# Recognition of an MmcQ/YjbR family protein by a helical minibinder

The target was an MmcQ/YjbR family DNA-binding protein from Maricaulaceae. Its binding site comprised loop residues Trp24, Asp26, Gly73, Tyr74 and Gly75, strand residues Lys35, Phe39, Lys54 and Trp81, and helical residues Leu76, Lys78 and Ser79.

Target sequence: MHKDLPELIAYALTLPEASEHHPWGDIAIKVGGKKTFVFMSGGRSGTGCAITAKLPESGQAVLSVHEFASPAGYGLGKSGWVYACFEEGEDAPVELLKGWIDESWRAIAPKALVKAFSAGVQPR

Starting binder sequence: SEKNRKAYKLMKLFRKKMIKTLKDNGLYDKGLERDMKGLLKLIEEFGKTGDKEVFNKVMKAMFFIVLFLVENLGENHPDTKEMAKIHEEADALS

A model of the two together, with the target as the first chain:
């Protein structure tokens, strides 16, 4: 497992109603046990850090600024899903990717849950 | 194996019905045509080898294609439900 992948998984699991699932050997984090808001894997090589997240707010800027980002396949890029993969020897930009996980969760989670979380969460 | 032959048939059915569904809903473009050709290559590799890793690649591809229908038609759309059911039936044969 790529060295940065566990931290991203752990971060995603801190979000309200998040749960970890392993469809076909990959990682899917669902909200409410139902909708996946982020996909993670070892990528094509199996040893990298790959992430797919829905970025309706920042996705266009991300795609224009970061060469490592591409529209998700199977037409999902049209719906704002963005893909990135970092190879075994590369550091993943963990703080940036935590921001992707946050945005994707907000985009996918029920609006009432997002509103309740935003109202109740205070920075340390 | 009998499970592998049944799974292969469901994979082929999925692809055939998905192409028709995409065309009928005005969603079939050049990118998805390429994706459907890629899916066929994976399905045929599974048909020849029965390899579990290839099975998993096909299931993942089918999942993302169903997610595309959810995003464009909604999860309650009859076509989305039909395609999701075929995917689930194939996945249950793992």
């Amino acid at each position: 497992m790529h060295k940065d992948l566990p931290e991203l998984i752990a971060y995603a699991l801190t979000l309200p109603e998040a749960s970890e699932h392993h469809p076909w050997g990959d990682i899917a984090i669902k909200v409410g046990g139902k909708k996946t808001f982020v996909f993670m894997s070892g990528g094509r090589s199996g040893t990298g850090c790959a992430i797919t997240a829905k970025l309706p707010e920042s996705g266009q800027a991300v795609l224009s600024v970061h060469e490592f980002a591409s529209p998700a396949g199977y037409g999902l890029g049209k719906s704002g899903w963005v893909y990135a993969c970092f190879e075994e020897g590369e550091d993943a930009p963990v703080e940036l990717l935590k921001g992707w996980i946050d945005e994707s969760w907000r985009a996918i989670a029920p609006k009432a849950l997002v509103k309740a979380f935003s109202a109740g969460v205070q920075p340390r | 194996s009998e499970k592998n032959r049944k799974a292969y048939k469901l994979m082929k059915l999925f692809r055939k019905k998905m192409i028709k569904t995409l065309k009928d809903n005005g969603l079939y473009d050049k990118g998805l045509e390429r994706d459907m050709k890629g899916l066929l290559k994976l399905i045929e590799e599974f048909g020849k080898t029965g390899d579990k890793e290839v099975f998993n690649k096909v299931m993942k591809a089918m999942f993302f294609i169903v997610l595309f229908l959810v995003e464009n038609l909604g999860e309650n759309h009859p076509d989305t439900k039909e395609m999701a059911k075929i995917h689930e039936e194939a996945d249950a044969l793992s």

Every structure and binding outcome described here was computed, not measured. A script chose substitutions in the 94-residue binder, and each mutant was built from and compared with the baseline, the best design up to that point.

## 1. Phe64Ala, Glu75Gln and Asp91Gln

Predicted affinity was far lower with Phe64Ala, Glu75Gln and Asp91Gln. In binder helix 3, Phe64 had lain against target Phe39, Tyr74 and Leu76; alanine reached only Tyr74. In helix 4, Gln91 lost the aspartate's hydrogen bond to target Trp24, while the binder's loop position 75 had been peripheral from the outset. Removing an aromatic ring from a hydrophobic patch was the likeliest cost. The starting design remained the baseline.

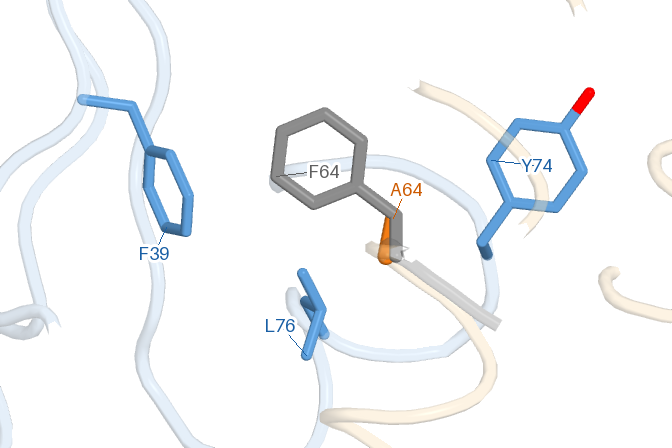
Phe64Ala beside target Phe39, Tyr74 and Leu76, with the old side chain gray, the new one orange and target residues blue. Each close-up shows one of several predicted models, with close polar atoms joined by dashes; some don't hold up in repeat predictions, and the text doesn't count them.

## 2. Ala61Ser, Ala92Lys and Leu93Tyr

Together, Ala61Ser, Ala92Lys and Leu93Tyr were predicted to be harmless. Ser61 in helix 3 kept the alanine's contact with target Tyr74 and added a hydrogen bond, to no evident advantage. The two helix 4 positions made no steady target contact before or after. The baseline was unchanged.

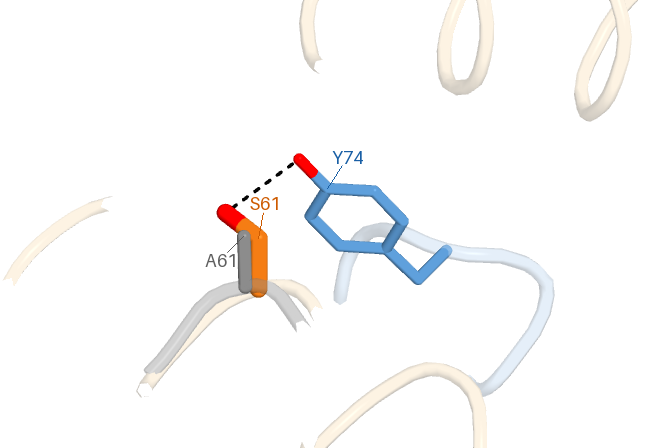
Ala61Ser beside target Tyr74.

## 3. Leu32Gln and Phe68Asn

The mutant carrying Leu32Gln and Phe68Asn ranked better and became the baseline. In helix 3, Phe68 had rested on target Gly75, whereas asparagine hydrogen-bonded to the backbone of target Tyr74 and fitted against Tyr74, Gly75 and Leu76. Binder Glu71 also gained a hydrogen bond to target Trp81. In helix 2, Gln32 only brushed Tyr74, against which leucine had packed. An amide plausibly suited the loop's exposed backbone, although neither substitution was tested alone.

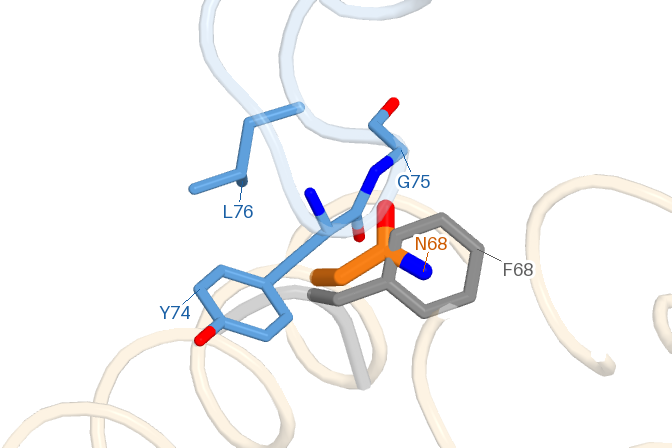
Phe68Asn beside target Tyr74, Gly75 and Leu76.

## 4. Asn56Met, Phe64Lys and Glu71Val

Asn56Met, Phe64Lys and Glu71Val, all in helix 3, gave a far lower predicted affinity and were discarded. Met56 still met target Trp24, but Lys64, like alanine earlier, lost target Phe39 and Leu76. Valine could form neither Glu71's salt bridge to target Lys54 nor its hydrogen bond to Trp81. Both hydrophobic and polar recognition had probably suffered.

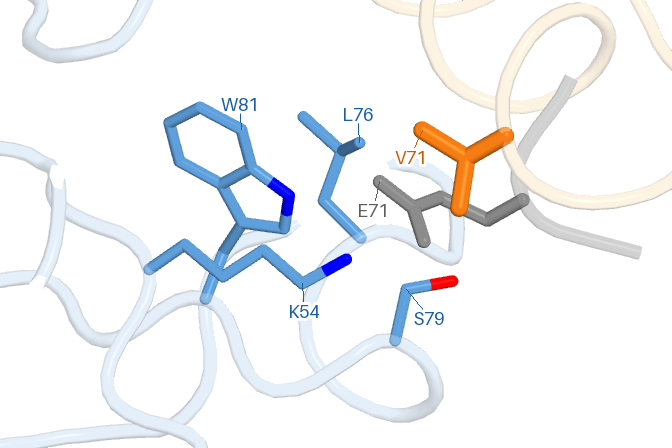
Glu71Val beside target Lys54, Leu76, Ser79 and Trp81.

## 5. Lys3Arg, Tyr8Phe and Arg15His

With Lys3Arg, Tyr8Phe and Arg15His, the ranking hardly moved and the baseline stood. All three lay in helix 1, where neither old nor new side chains steadily engaged the target.

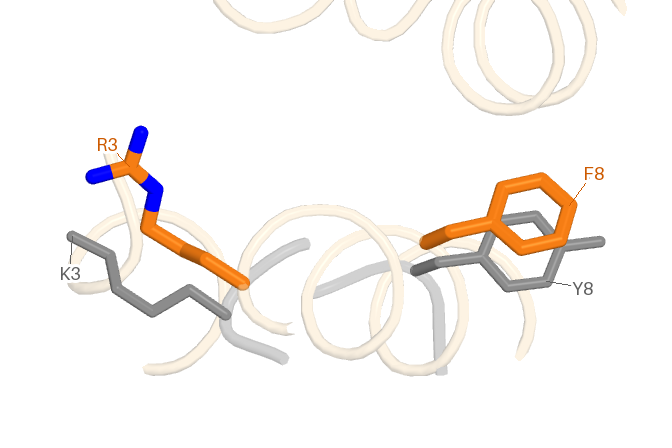
Lys3Arg and Tyr8Phe, with no target residue near enough to be drawn.

## 6. Asp35Glu, Met59Lys and Glu71Lys

The combination of Asp35Glu, Met59Lys and Glu71Lys ranked far worse and was dropped. No reliable binding arrangement emerged, so new contacts could not be assigned. Previously, Asp35 in helix 2 had touched target Tyr74, and Met59 in helix 3 target Trp24. Reversing the charge at binder position 71 would have set a lysine opposite target Lys54, making repulsion a reasonable suspect.

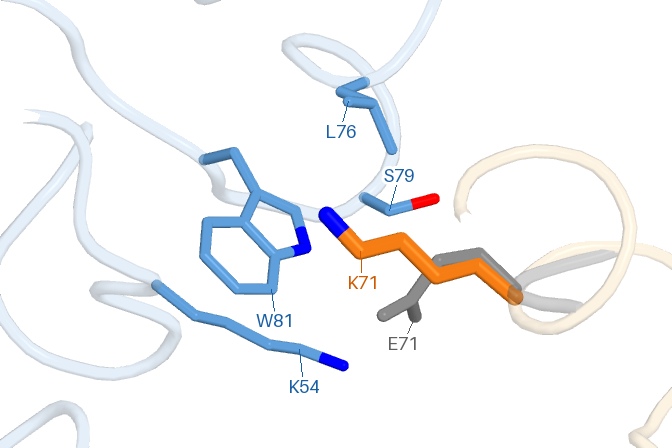
Glu71Lys laid onto the earlier design's pose, beside target Lys54, Leu76, Ser79 and Trp81.

## 7. Ile65Ser, Val70Thr and Met83His

Predicted affinity was higher with Ile65Ser, Val70Thr and Met83His, and all three were carried forward. In helix 3, serine largely gave up Ile65's contact with target Tyr74, while binder Gln32 and Met36 now settled against that residue. Less bulk may have let helix 2 approach it. Positions 70 in helix 3 and 83 in helix 4 made no steady target contact in either form, but indirect contributions could not be excluded.

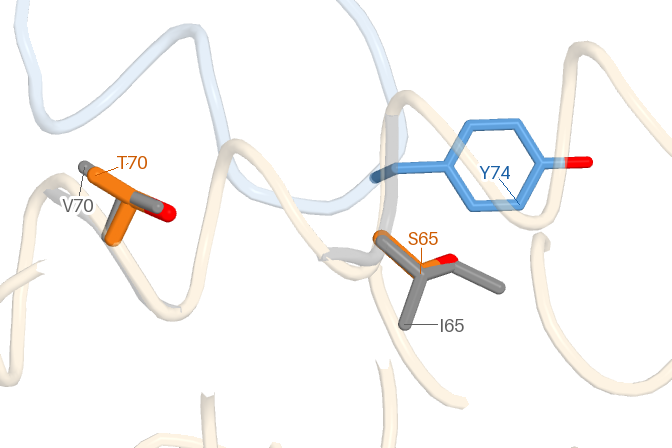
Ile65Ser and Val70Thr, with target Tyr74.

## 8. Gln32Asn, Asn56Leu and Leu67Tyr

Gln32Asn, Asn56Leu and Leu67Tyr were jointly predicted to be harmful and were not kept. Gln32 had by now been hydrogen-bonding to the backbone of target Tyr74; the shorter asparagine bonded to Gly75 instead. Leu56 stayed against target Trp24. In helix 3, Tyr67 retained leucine's contacts with target Phe39, Leu76 and Trp81 and added a hydrogen bond to the Thr36 backbone. However, binder His87 and Asp91 lost Trp24, suggesting that the larger ring may have shifted the fit.

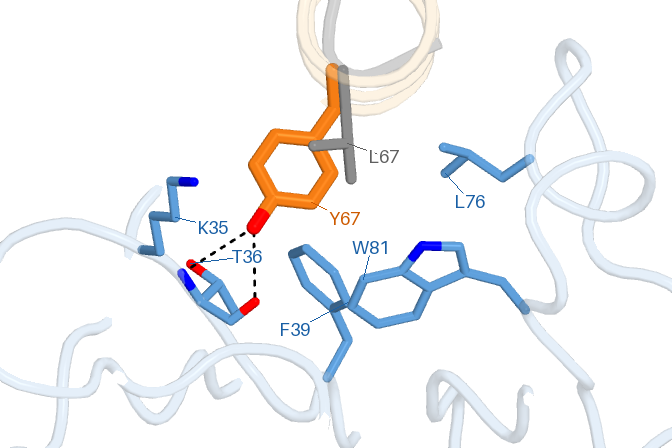
Leu67Tyr beside target Lys35, Thr36, Phe39, Leu76 and Trp81.

## 9. Asn56Glu and Leu67Ala

Asn56Glu with Leu67Ala ranked worse, leaving the baseline in place. Glu56 still lay against target Trp24, although binder His87 lost its contact there and Asp91 its hydrogen bond. Ala67 reached target Leu76 but no longer Phe39 or Trp81, probably leaving the hydrophobic patch underfilled.

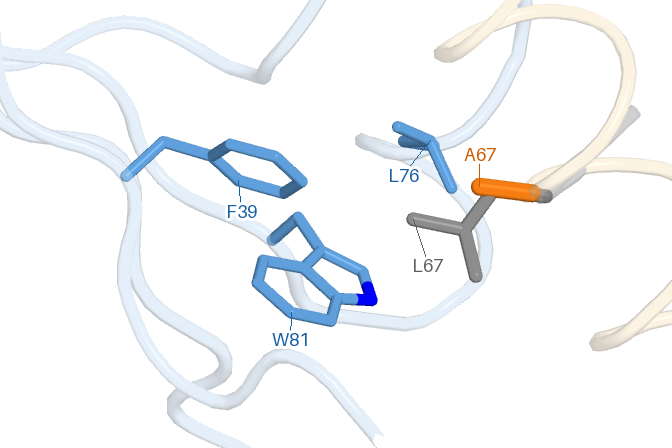
Leu67Ala beside target Phe39, Leu76 and Trp81.

## 10. Asp35Thr, Asn68Trp and Asn72Leu

Introducing Asp35Thr, Asn68Trp and Asn72Leu lowered predicted affinity, and the mutant was set aside. Thr35 and Trp68 both lost their predecessors' hydrogen bonds to the target Tyr74 backbone, as did the unaltered binder Gln32. The tryptophan instead engaged target Gly75 and Lys78. In helix 3, Leu72 lost asparagine's faint contact with target Ser79. The dismantled polar network around Tyr74 offered the simplest explanation.

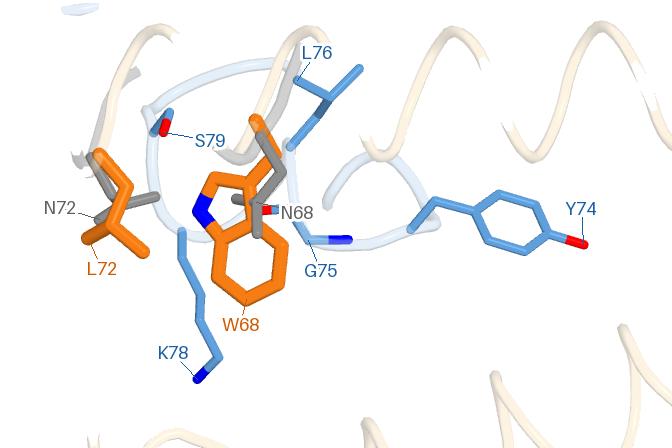
Asn68Trp and Asn72Leu beside target Tyr74, Gly75, Leu76, Lys78 and Ser79.

## 11. Leu39Ala and Met59Lys

Leu39Ala and Met59Lys left predicted affinity essentially unchanged and were not adopted. Binder position 39 in helix 2 only grazed target Tyr74 with either side chain. Lys59 lay against target Trp24 as methionine had, presumably through its aliphatic stem. This tolerance suggested that the other substitutions had been chiefly responsible in mutant 6.

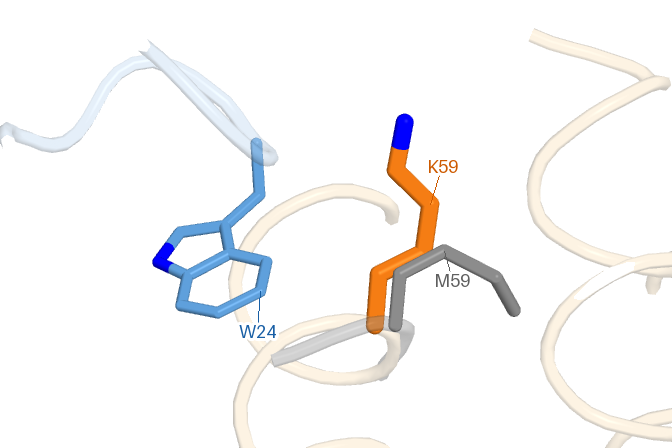
Met59Lys beside target Trp24.

## 12. Lys60Arg and Asn72Gln

The pair Lys60Arg and Asn72Gln ranked about level with the baseline, which was retained. Arg60 in helix 3 preserved the salt bridge to target Asp26 and added a hydrogen bond to the Trp24 backbone. Gln72 turned a glancing contact with target Ser79 into a hydrogen bond. These bonds may simply have replaced comparable ones to water.

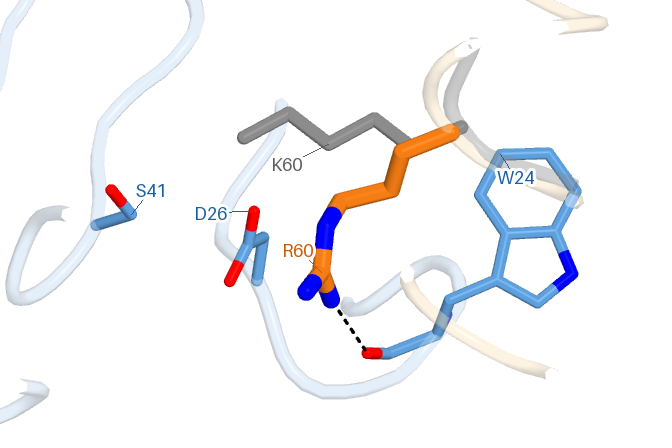
Lys60Arg beside target Trp24, Asp26 and Ser41.

## 13. Met11Phe and Asn56Tyr

Met11Phe and Asn56Tyr were predicted to be harmless, and the baseline stayed. Position 11 in helix 1 remained away from the interface, and Tyr56 met target Trp24 as asparagine had. A new salt bridge between binder Glu75 and target Lys34 brought no apparent benefit.

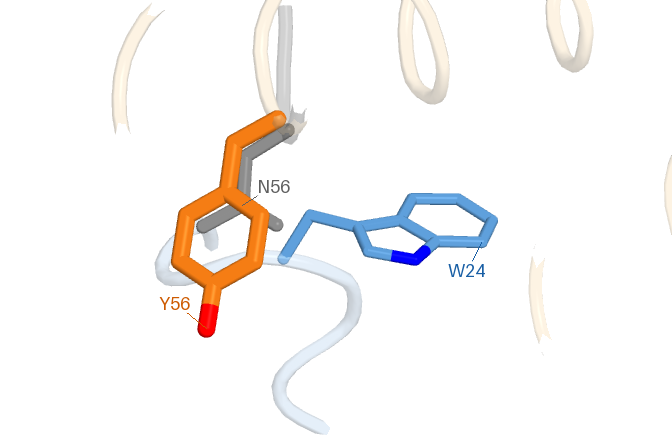
Asn56Tyr beside target Trp24.

## 14. Ser65Val and Leu67Phe

Predicted affinity was lower for Ser65Val with Leu67Phe, and neither was retained. Val65 restored packing against target Tyr74, and Phe67 touched the same target residues as leucine. Yet binder Gln32 lost its hydrogen bond to the Tyr74 backbone, and binder Phe64 lost target Leu76. Extra bulk at either position may have displaced these neighbors.

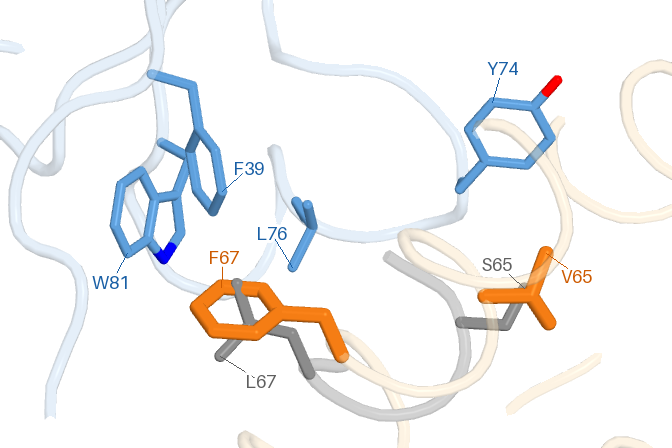
Leu67Phe and Ser65Val beside target Phe39, Tyr74, Leu76 and Trp81.

## 15. Asp29Glu, Ala61Ile and Glu71Gln

A mutant with Asp29Glu, Ala61Ile and Glu71Gln ranked worse and was passed over. Glu29, in a binder loop, kept the salt bridge to target Lys78. Gln71 hydrogen-bonded to target Lys54 and Trp81 but lacked the charge for a salt bridge. Ile61 still touched target Tyr74, while binder Gln32 and Met36 lost it. Lost charge pairing, crowding or both could have been responsible.

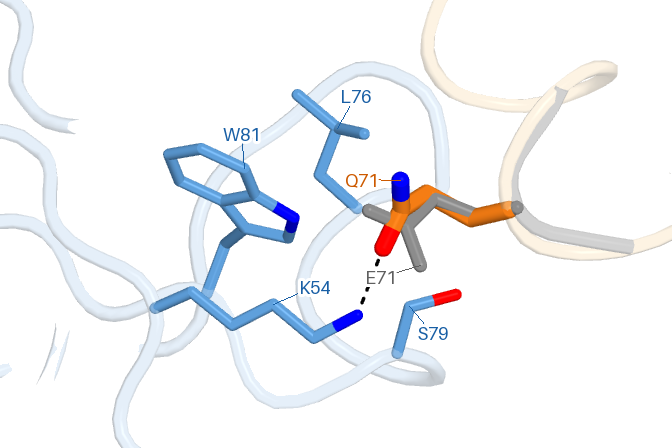
Glu71Gln beside target Lys54, Leu76, Ser79 and Trp81.

## 16. Ala61Gly and Asp91Leu

Ala61Gly and Asp91Leu made little difference to the ranking, and the baseline held. Gly61 scarcely reached target Tyr74. Leu91 exchanged the aspartate's contacts with target Trp24 for packing against Pro23, while binder Asn56 gained a hydrogen bond to the Trp24 backbone. Asp91's hydrogen bond thus appeared dispensable, strengthening the case against Phe64Ala in mutant 1.

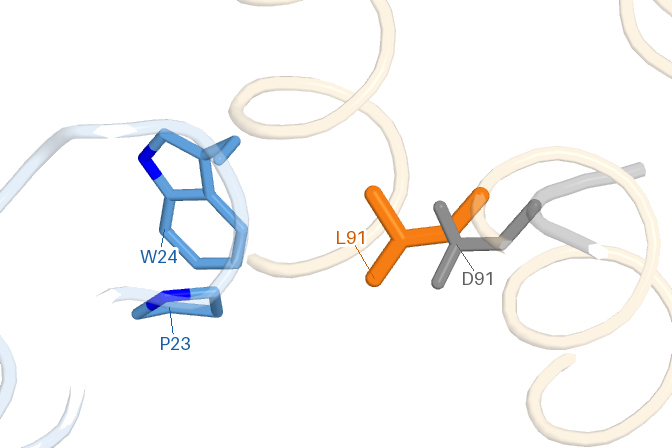
Asp91Leu beside target Pro23 and Trp24.

## The best design and what the target favored

Mutant 7 was the best overall, carrying Leu32Gln, Ile65Ser, Phe68Asn, Val70Thr and Met83His. It ranked far better than the starting design, and its interface was predicted with confidence.

Final binder sequence: SEKNRKAYKLMKLFRKKMIKTLKDNGLYDKGQERDMKGLLKLIEEFGKTGDKEVFNKVMKAMFFSVLNLTENLGENHPDTKEHAKIHEEADALS

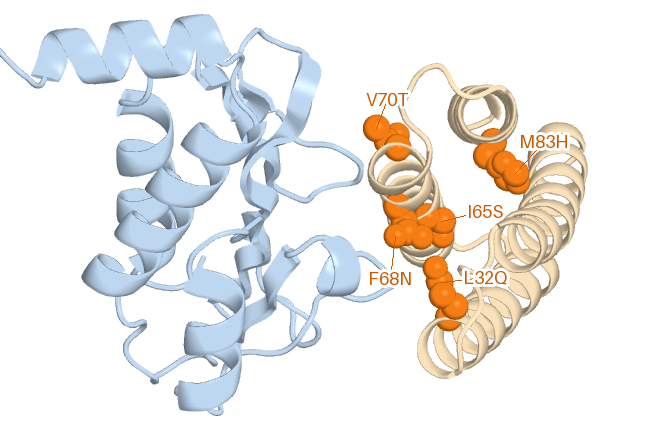
The final complex, with the target pale blue, the binder pale orange and side chains that differ from the start as orange spheres.

Because substitutions came in groups, individual preferences remained inferences. The predictions favored a hydrophobic center in helix 3, with binder Phe63, Phe64 and Leu67 together covering target Trp24, Phe39, Tyr74, Leu76 and Trp81. Around target Tyr74, they favored backbone hydrogen bonds from binder Gln32, Asp35 and Asn68, with small residues at binder positions 61 and 65.

They also favored an acidic binder residue at 71, opposite target Lys54. The salt bridges from binder position 29 to target Lys78 and from binder position 60 to target Asp26 survived conservative substitutions, though their importance was untested. Binder positions 56, 59 and 91, around target Trp24, appeared more accommodating.

The changes to avoid, according to the predictions, were removing the ring at binder position 64, shrinking or enlarging Leu67, neutralizing or reversing Glu71, and crowding the target's Tyr74 loop.